Q: A glycine in a strand of the target, 3-hydroxyacyl-ACP dehydratase from Mesonia, offers its backbone to a 65-residue minibinder. What surrounds it?

Target: MKTLLTKSQVENLLPQKGPFAMVDGLVELNREAFSTLTIKEDNLLVNKNHFSEAGLLEFMAQSIAVSSSFMEEAQNEAKVGFIGAIKKAEIVALPNVTTQIFGKVEKQYEAIGIQLAKVEVFNSSKELLAWAEIKTVLSS

Starting binder: MPNLYAVVIQLLKKLLEYLKSIGADEKVIRQFEQVIKNLEEEEKYNDGSSIDFSPYEEVLEKAFQ

A model of the two together, with the target as the first chain:
């Protein structure tokens, strides 16, 4: 497992700052990139020791922005990848505090300023926790 | 399958609580509250299997400035 982006580098890519940052890294595993988050007890989107549905959704959205920025090599300024729509989603399980989760982003379609992506979320045991099909709007 | 309006409204309410706790600009807070109200109304007319909130993206972007 190889680090592609550190926490500090991810923070520079995302408009979500401080406690609302829901991605803490980007790693490479088997030539595939995965966003990461270790779920802390004080995370804003944790309810009663579980990462919430809202937390998983925000993690997936930020994973698209991080992945897109990394792949485009547009790292000189933050690009705002904002969710314009969620076309379909499924949440299979809510991970506990201390769990590390991994997001895999698959770009499905791209046009001027618009990107459709599928995101899948896994735990460290490679069990699927959630997925969504998300349309994002890229500012600039 | 989750109700995406309910999940997004939950997310935005948590963000609103955070913005208030750090003393965010009152104009930003009011705009954010209006987005939540609009989505709550839209939920009444949608089955929640998808959500389109591109009309609100500018307000959401300002929340992080």
């Amino acid at each position: 497992m190889k680090t592609l982006l550190t926490k500090s580098q991810v923070e520079n890519l995302l408009p979500q700052k401080g406690p609302f940052a829901m991605v803490d890294g980007l790693v490479e595993l088997n030539r595939e990139a995965f966003s990461t988050l270790t779920i802390k007890e004080d995370n804003l989107l944790v309810n009663k020791n579980h990462f919430s549905e809202a937390g998983l959704l925000e993690f997936m959205a930020q994973s698209i922005a991080v992945s897109s920025s990394f792949m485009e090599e547009a790292q000189n300024e933050a690009k705002v990848g904002f969710i314009g729509a969620i076309k379909k989603a499924e949440i299979v399980a809510l991970p506990n505090v201390t769990t590390q989760i991994f997001g895999k982003v698959e770009k499905q379609y791209e046009a001027i300023g618009i990107q459709l992506a599928k995101v899948e979320v896994f735990n460290s045991s490679k069990e699927l926790l959630a997925w969504a099909e998300i349309k994002t709007v890229l500012s600039s | 399958m989750p109700n995406l309006y309910a999940v997004v409204i939950q997310l935005l309410k948590k963000l609103l609580e955070y913005l208030k706790s750090i003393g965010a600009d009152e104009k930003v807070i009011r705009q954010f509250e209006q987005v939540i109200k609009n989505l709550e109304e839209e939920e009444k007319y949608n089955d929640g299997s998808s959500i389109d909130f591109s009309p609100y993206e500018e307000v959401l972007e300002k929340a992080f400035q």

A: That is target Gly84, which, like nearby Ile86, hydrogen-bonds to a binder loop. The binder's first helix covers target Phe20, Leu45 and Ala54, and its third meets target Phe82. All structures and binding outcomes here are predictions from a modelled interface, not measurements.

Q: What does Leu11Glu + Ser49Ile do to the binder?

A: Predicted affinity decreases sharply. Leu11 sits against target Phe20, Leu45, Ala54 and Glu58, while Ser49 is peripheral. The candidate has no reliable pose, but burying a carboxylate beside Glu58 is a plausible cause.

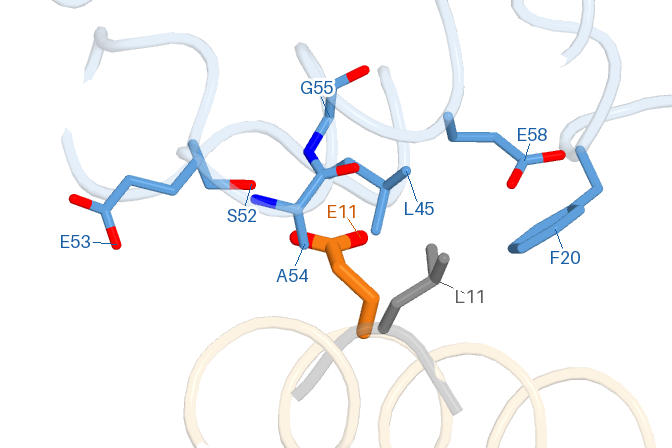
Leu11Glu overlaid on the starting pose near target Phe20, Leu45 and Glu58, with the old side chain gray, the new orange and target residues blue. These views use one predicted model apiece and draw its polar contacts as dashes; the discussion ignores those that don't recur across predictions.

Q: And Phe53Leu, in the loop?

A: The modelled interaction gets much stronger. Leucine keeps the backbone bond to target Gly84 and shifts its packing from target Phe82 and Ile83 to Ile83 and Gly84, perhaps fitting the strand more easily. Binder Glu61 gains a hydrogen bond to target Ser139, while binder Ser54 loses its bond to Gly84. This becomes the parent sequence.

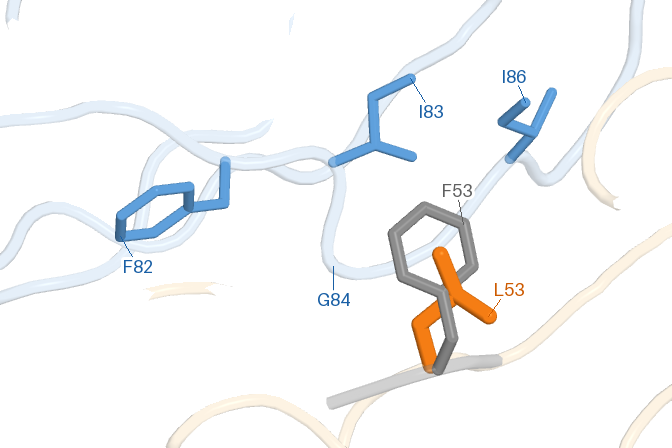
Phe53Leu beside target Phe82, Ile83 and Gly84.

Q: What about Leu12Phe + Glu57Ala?

A: The pair is predicted to be tolerated, without gain, so the parent sequence stays. Neither residue at 12 holds a target contact, and Glu57's contact with target Val137 appears dispensable.

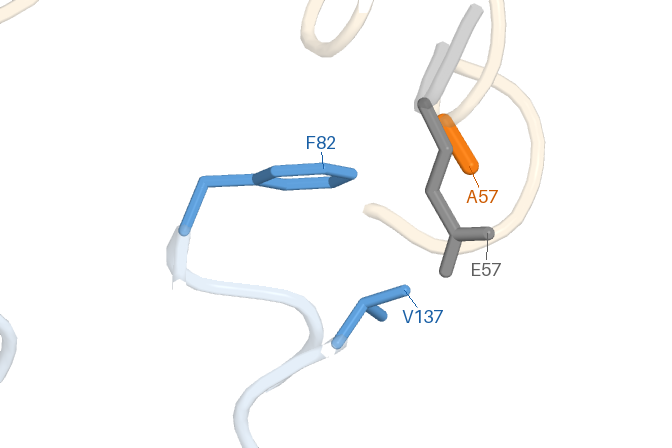
Glu57Ala near target Phe82 and Val137.

Q: How does Pro2Ile + Leu11Ser fare?

A: It is predicted to be very damaging. Ile2 adds target Ala89 to the existing Ile91 contact, but small, polar Ser11 only grazes the patch leucine fills, which probably explains the loss.

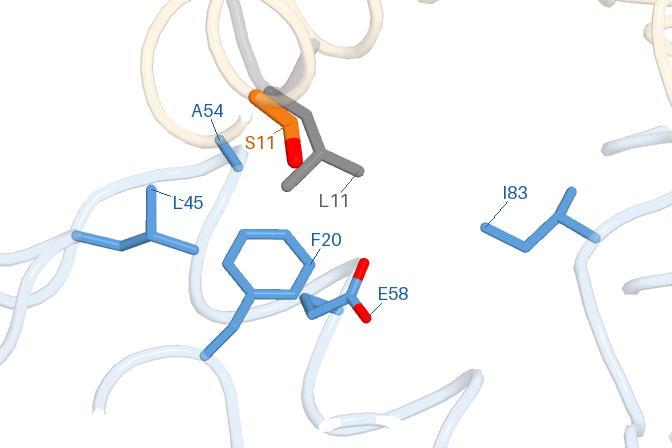
Leu11Ser facing target Phe20, Leu45 and Ala54.

Q: And Glu61His + Phe64Tyr, in the third helix?

A: Predicted affinity increases, making this the parent sequence. His61 retains the contact with target Phe82 and the hydrogen bond to Ser139. Tyr64 keeps an aromatic ring against target Gln16, Phe20 and Phe82 but leaves Pro15. These contacts do not explain the gain or single out either mutation.

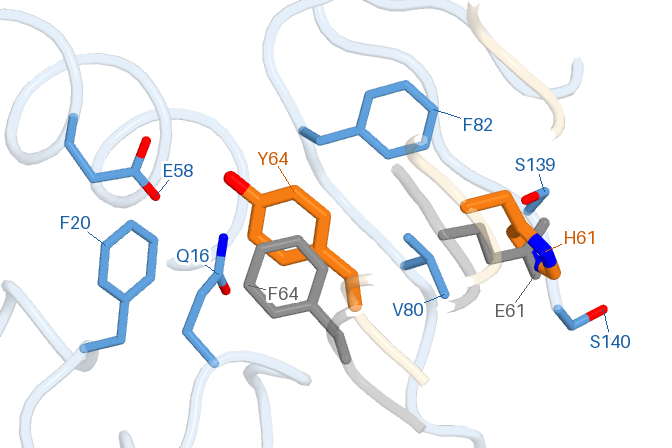
Glu61His + Phe64Tyr among target Gln16, Phe20, Phe82 and Ser139.

Q: What follows from Asp52Thr + Leu53Ile?

A: This is computed to be strongly unfavorable. Position 52 stays marginal. Ile53 keeps the backbone bond but stops packing against target Ile83 and Gly84, possibly because branching near the backbone suits this spot poorly.

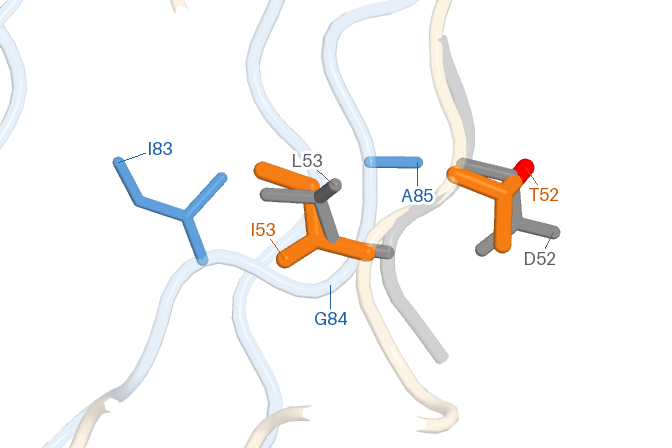
Asp52Thr + Leu53Ile along target Ile83, Gly84 and Ala85.

Q: What about Leu11Phe + Tyr18Met?

A: The modelled interaction gets much weaker. Phe11 loses target Ala54, and Met18 abandons target Pro19 and Leu44 for Phe20. Binder Tyr64 loses Phe20, suggesting crowding around that ring.

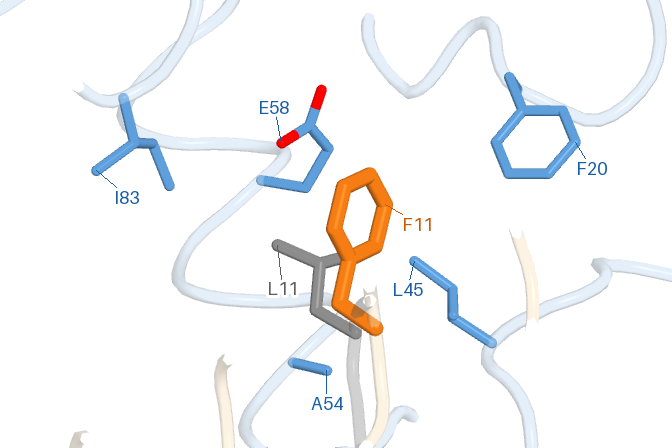
Leu11Phe amid target Phe20, Leu45, Ala54 and Glu58.

Q: And Asp52Asn + Leu53Thr?

A: Predicted affinity decreases steeply. Asn52, like aspartate, only brushes the target. Thr53 hydrogen-bonds to the backbone of target Ile83 and Gly84, but this apparently cannot replace leucine's nonpolar packing.

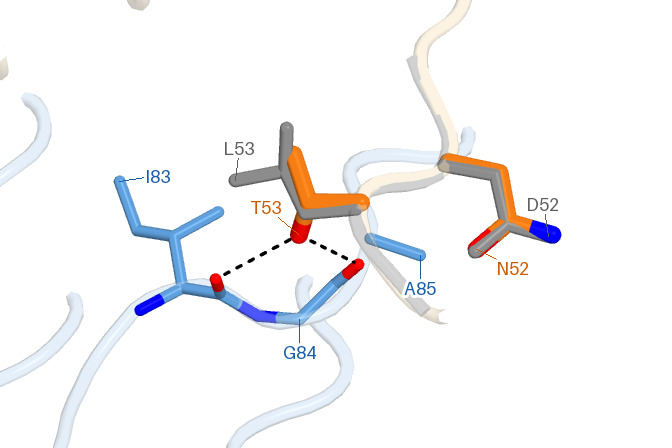
Asp52Asn + Leu53Thr beside target Ile83, Gly84 and Ala85.

Q: How does Leu11Phe + Tyr18Gln compare with the parent sequence?

A: It is predicted to impair binding severely. Phe11 loses target Phe20 and Ala54, and Gln18 trades target Pro19 and Leu44 for Phe20. Both Phe11 candidates also replace Tyr18, so either position could be responsible.

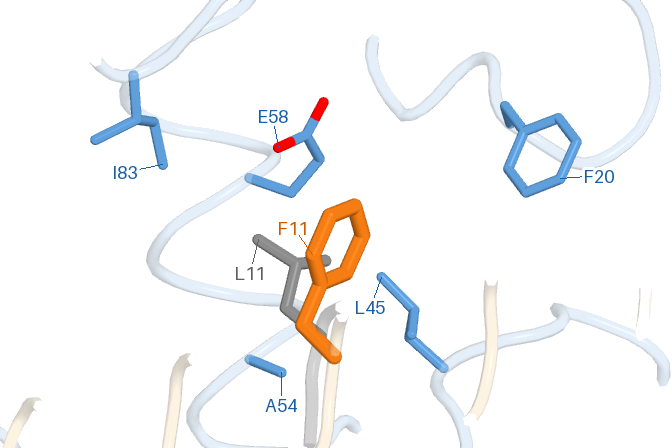
Leu11Phe with target Phe20, Leu45 and Ala54.

Q: What does Met1Gly + Leu12Tyr do?

A: It is predicted to improve binding and becomes the parent sequence. Gly1 largely releases target Glu90, Tyr12 lightly touches target Ile83, and binder Tyr64 gains a hydrogen bond to target Glu58. That bond may help, though neither mutation can be credited alone.

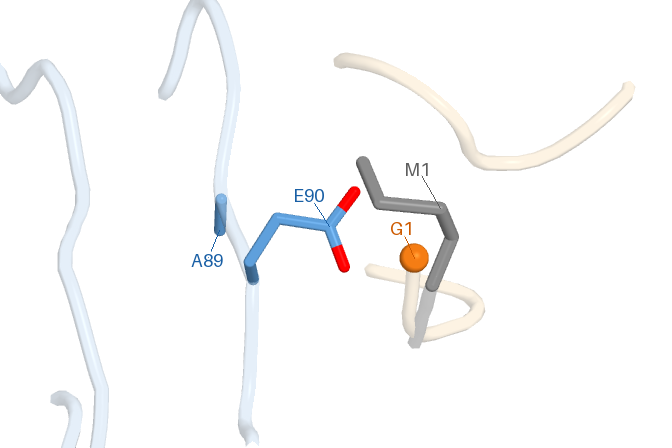
Met1Gly near target Ala89 and Glu90.

Q: And Ser50Met?

A: Predicted affinity is essentially unchanged. Either side chain at this loop position rests against target Lys87, and the longer one finds no new partner.

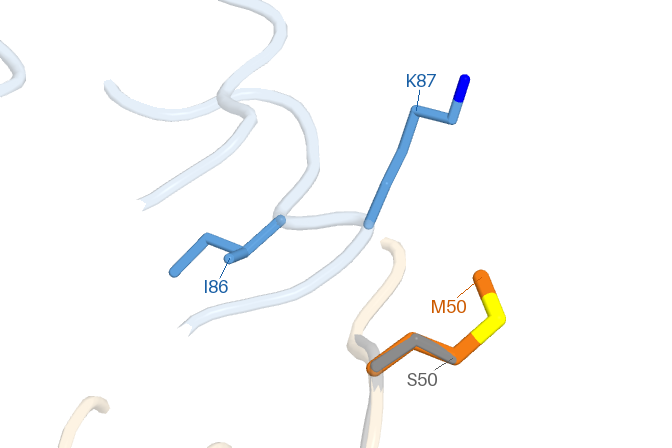
Ser50Met beside target Ile86 and Lys87.

Q: What about Gln10Arg, in the first helix?

A: It is computed to be neutral. Arginine exchanges a contact with target Ala54 for a salt bridge to target Glu53. The cost of shedding water may offset the attraction.

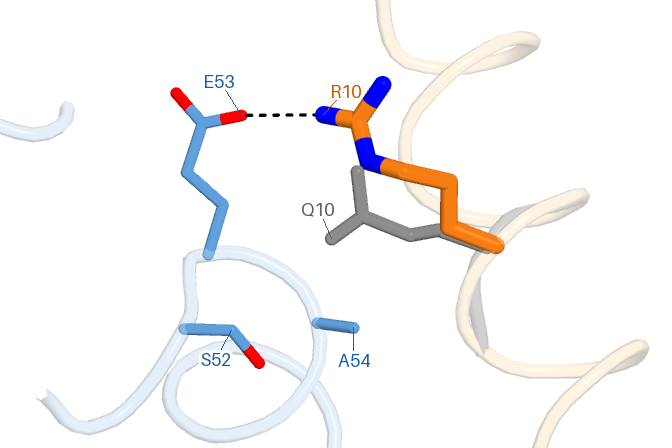
Gln10Arg near target Glu53 and Ala54.

Q: And Ile51Met?

A: The modelled interaction stays about as strong. Methionine loses side-chain packing with target Ile86 but preserves the backbone bond to it, which may matter more. The parent sequence stands.

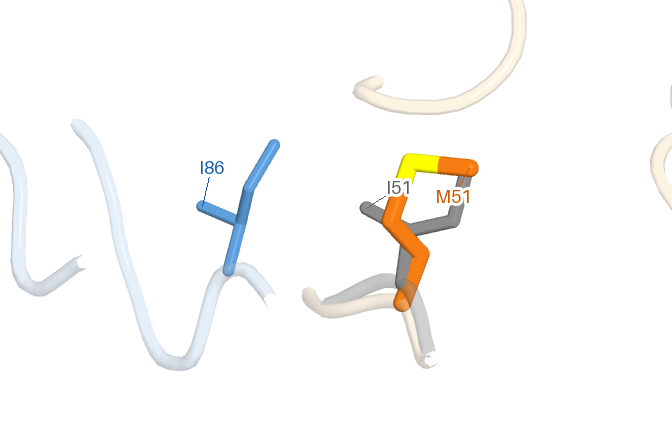
Ile51Met next to target Ile86.

Q: How does Val7Arg + Val8Trp fare?

A: It is predicted to be highly damaging. Arg7 forms a salt bridge with target Glu53 but loses Ala54, while Trp8 reaches target Leu57, Ile83 and Ile86, where valine only skims Ile86. Binder Leu11 loses target Phe20 and Ala54, so the added bulk may push the helix out of place.

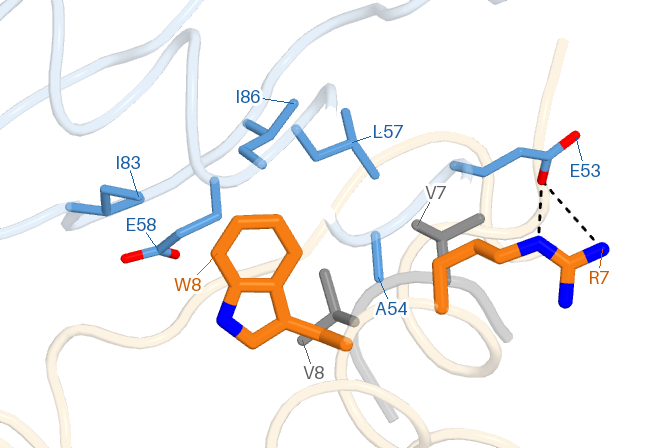
Val7Arg + Val8Trp among target Glu53, Leu57, Ile83 and Ile86.

Q: What does Leu53Phe do in this background?

A: Predicted affinity decreases. The ring adds contacts with target Ala85 and Ile86, but binder Pro2 and Leu4 lose target Ala89, and binder Tyr18 loses target Leu44. Extra local contact seems to cost fit elsewhere.

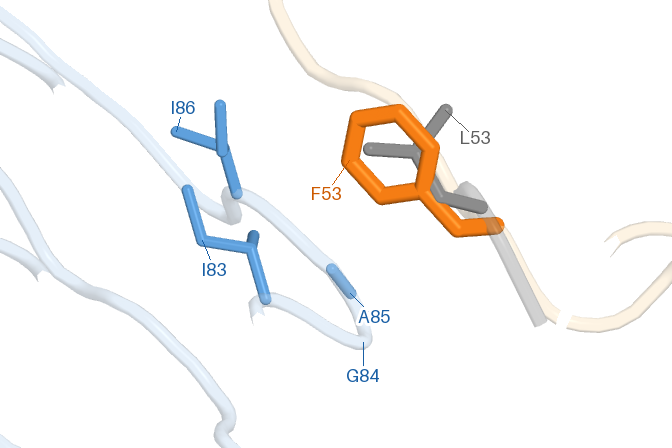
Leu53Phe along target Ile83, Gly84, Ala85 and Ile86.

Q: And Ser50Thr?

A: It is predicted to be tolerated, with no advantage. Threonine still lies against target Lys87, although binder Leu4 loses target Ala89.

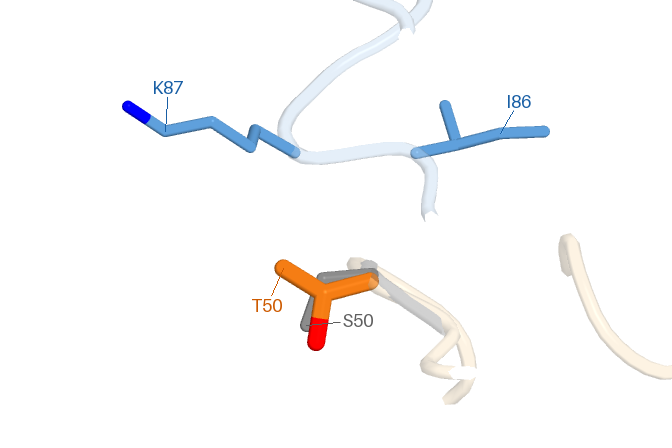
Ser50Thr beside target Ile86 and Lys87.

Q: Which candidate ranks best overall?

A: The one carrying Met1Gly + Leu12Tyr + Phe53Leu + Glu61His + Phe64Tyr. Its interface is confidently modelled, and its predicted binding is far better than the starting binder's.

Final binder: GPNLYAVVIQLYKKLLEYLKSIGADEKVIRQFEQVIKNLEEEEKYNDGSSIDLSPYEEVLHKAYQ

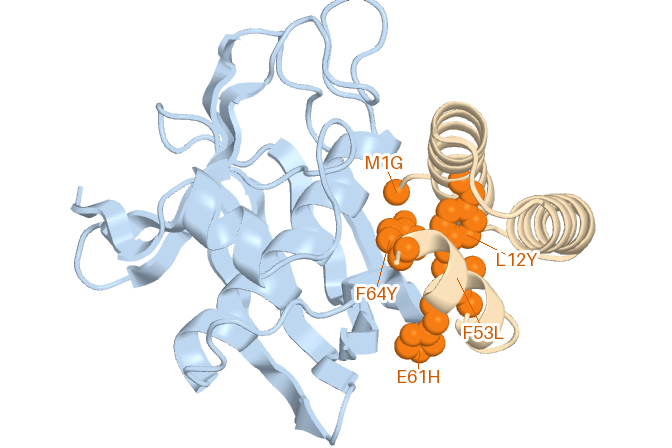
The final complex, target pale blue and binder pale orange, with side chains that differ from the start as orange spheres.

Q: What does this target want from a binder?

A: The predictions favor a loop whose positions 51 and 53 make backbone bonds to target Ile86 and Gly84. Leucine is preferred at 53, directly over phenylalanine and, judging from paired mutations, over isoleucine and threonine.

On the binder's first helix, they favor Leu11 in the patch formed by target Phe20, Leu45 and Ala54, with compact Val7 and Val8 and aromatic Tyr18, though this evidence also comes from pairs. On the third helix, they favor His61 and Tyr64 together, rings that pack against target Phe82 and hydrogen-bond to target Ser139 and Glu58. Gly1 with Tyr12 is also favored, while binder positions 10, 50, 51 and 57 accept the substitutions examined.

The predictions argue against charged, small polar or bulky residues at 11, and against adding local contacts at the expense of the first helix's packing.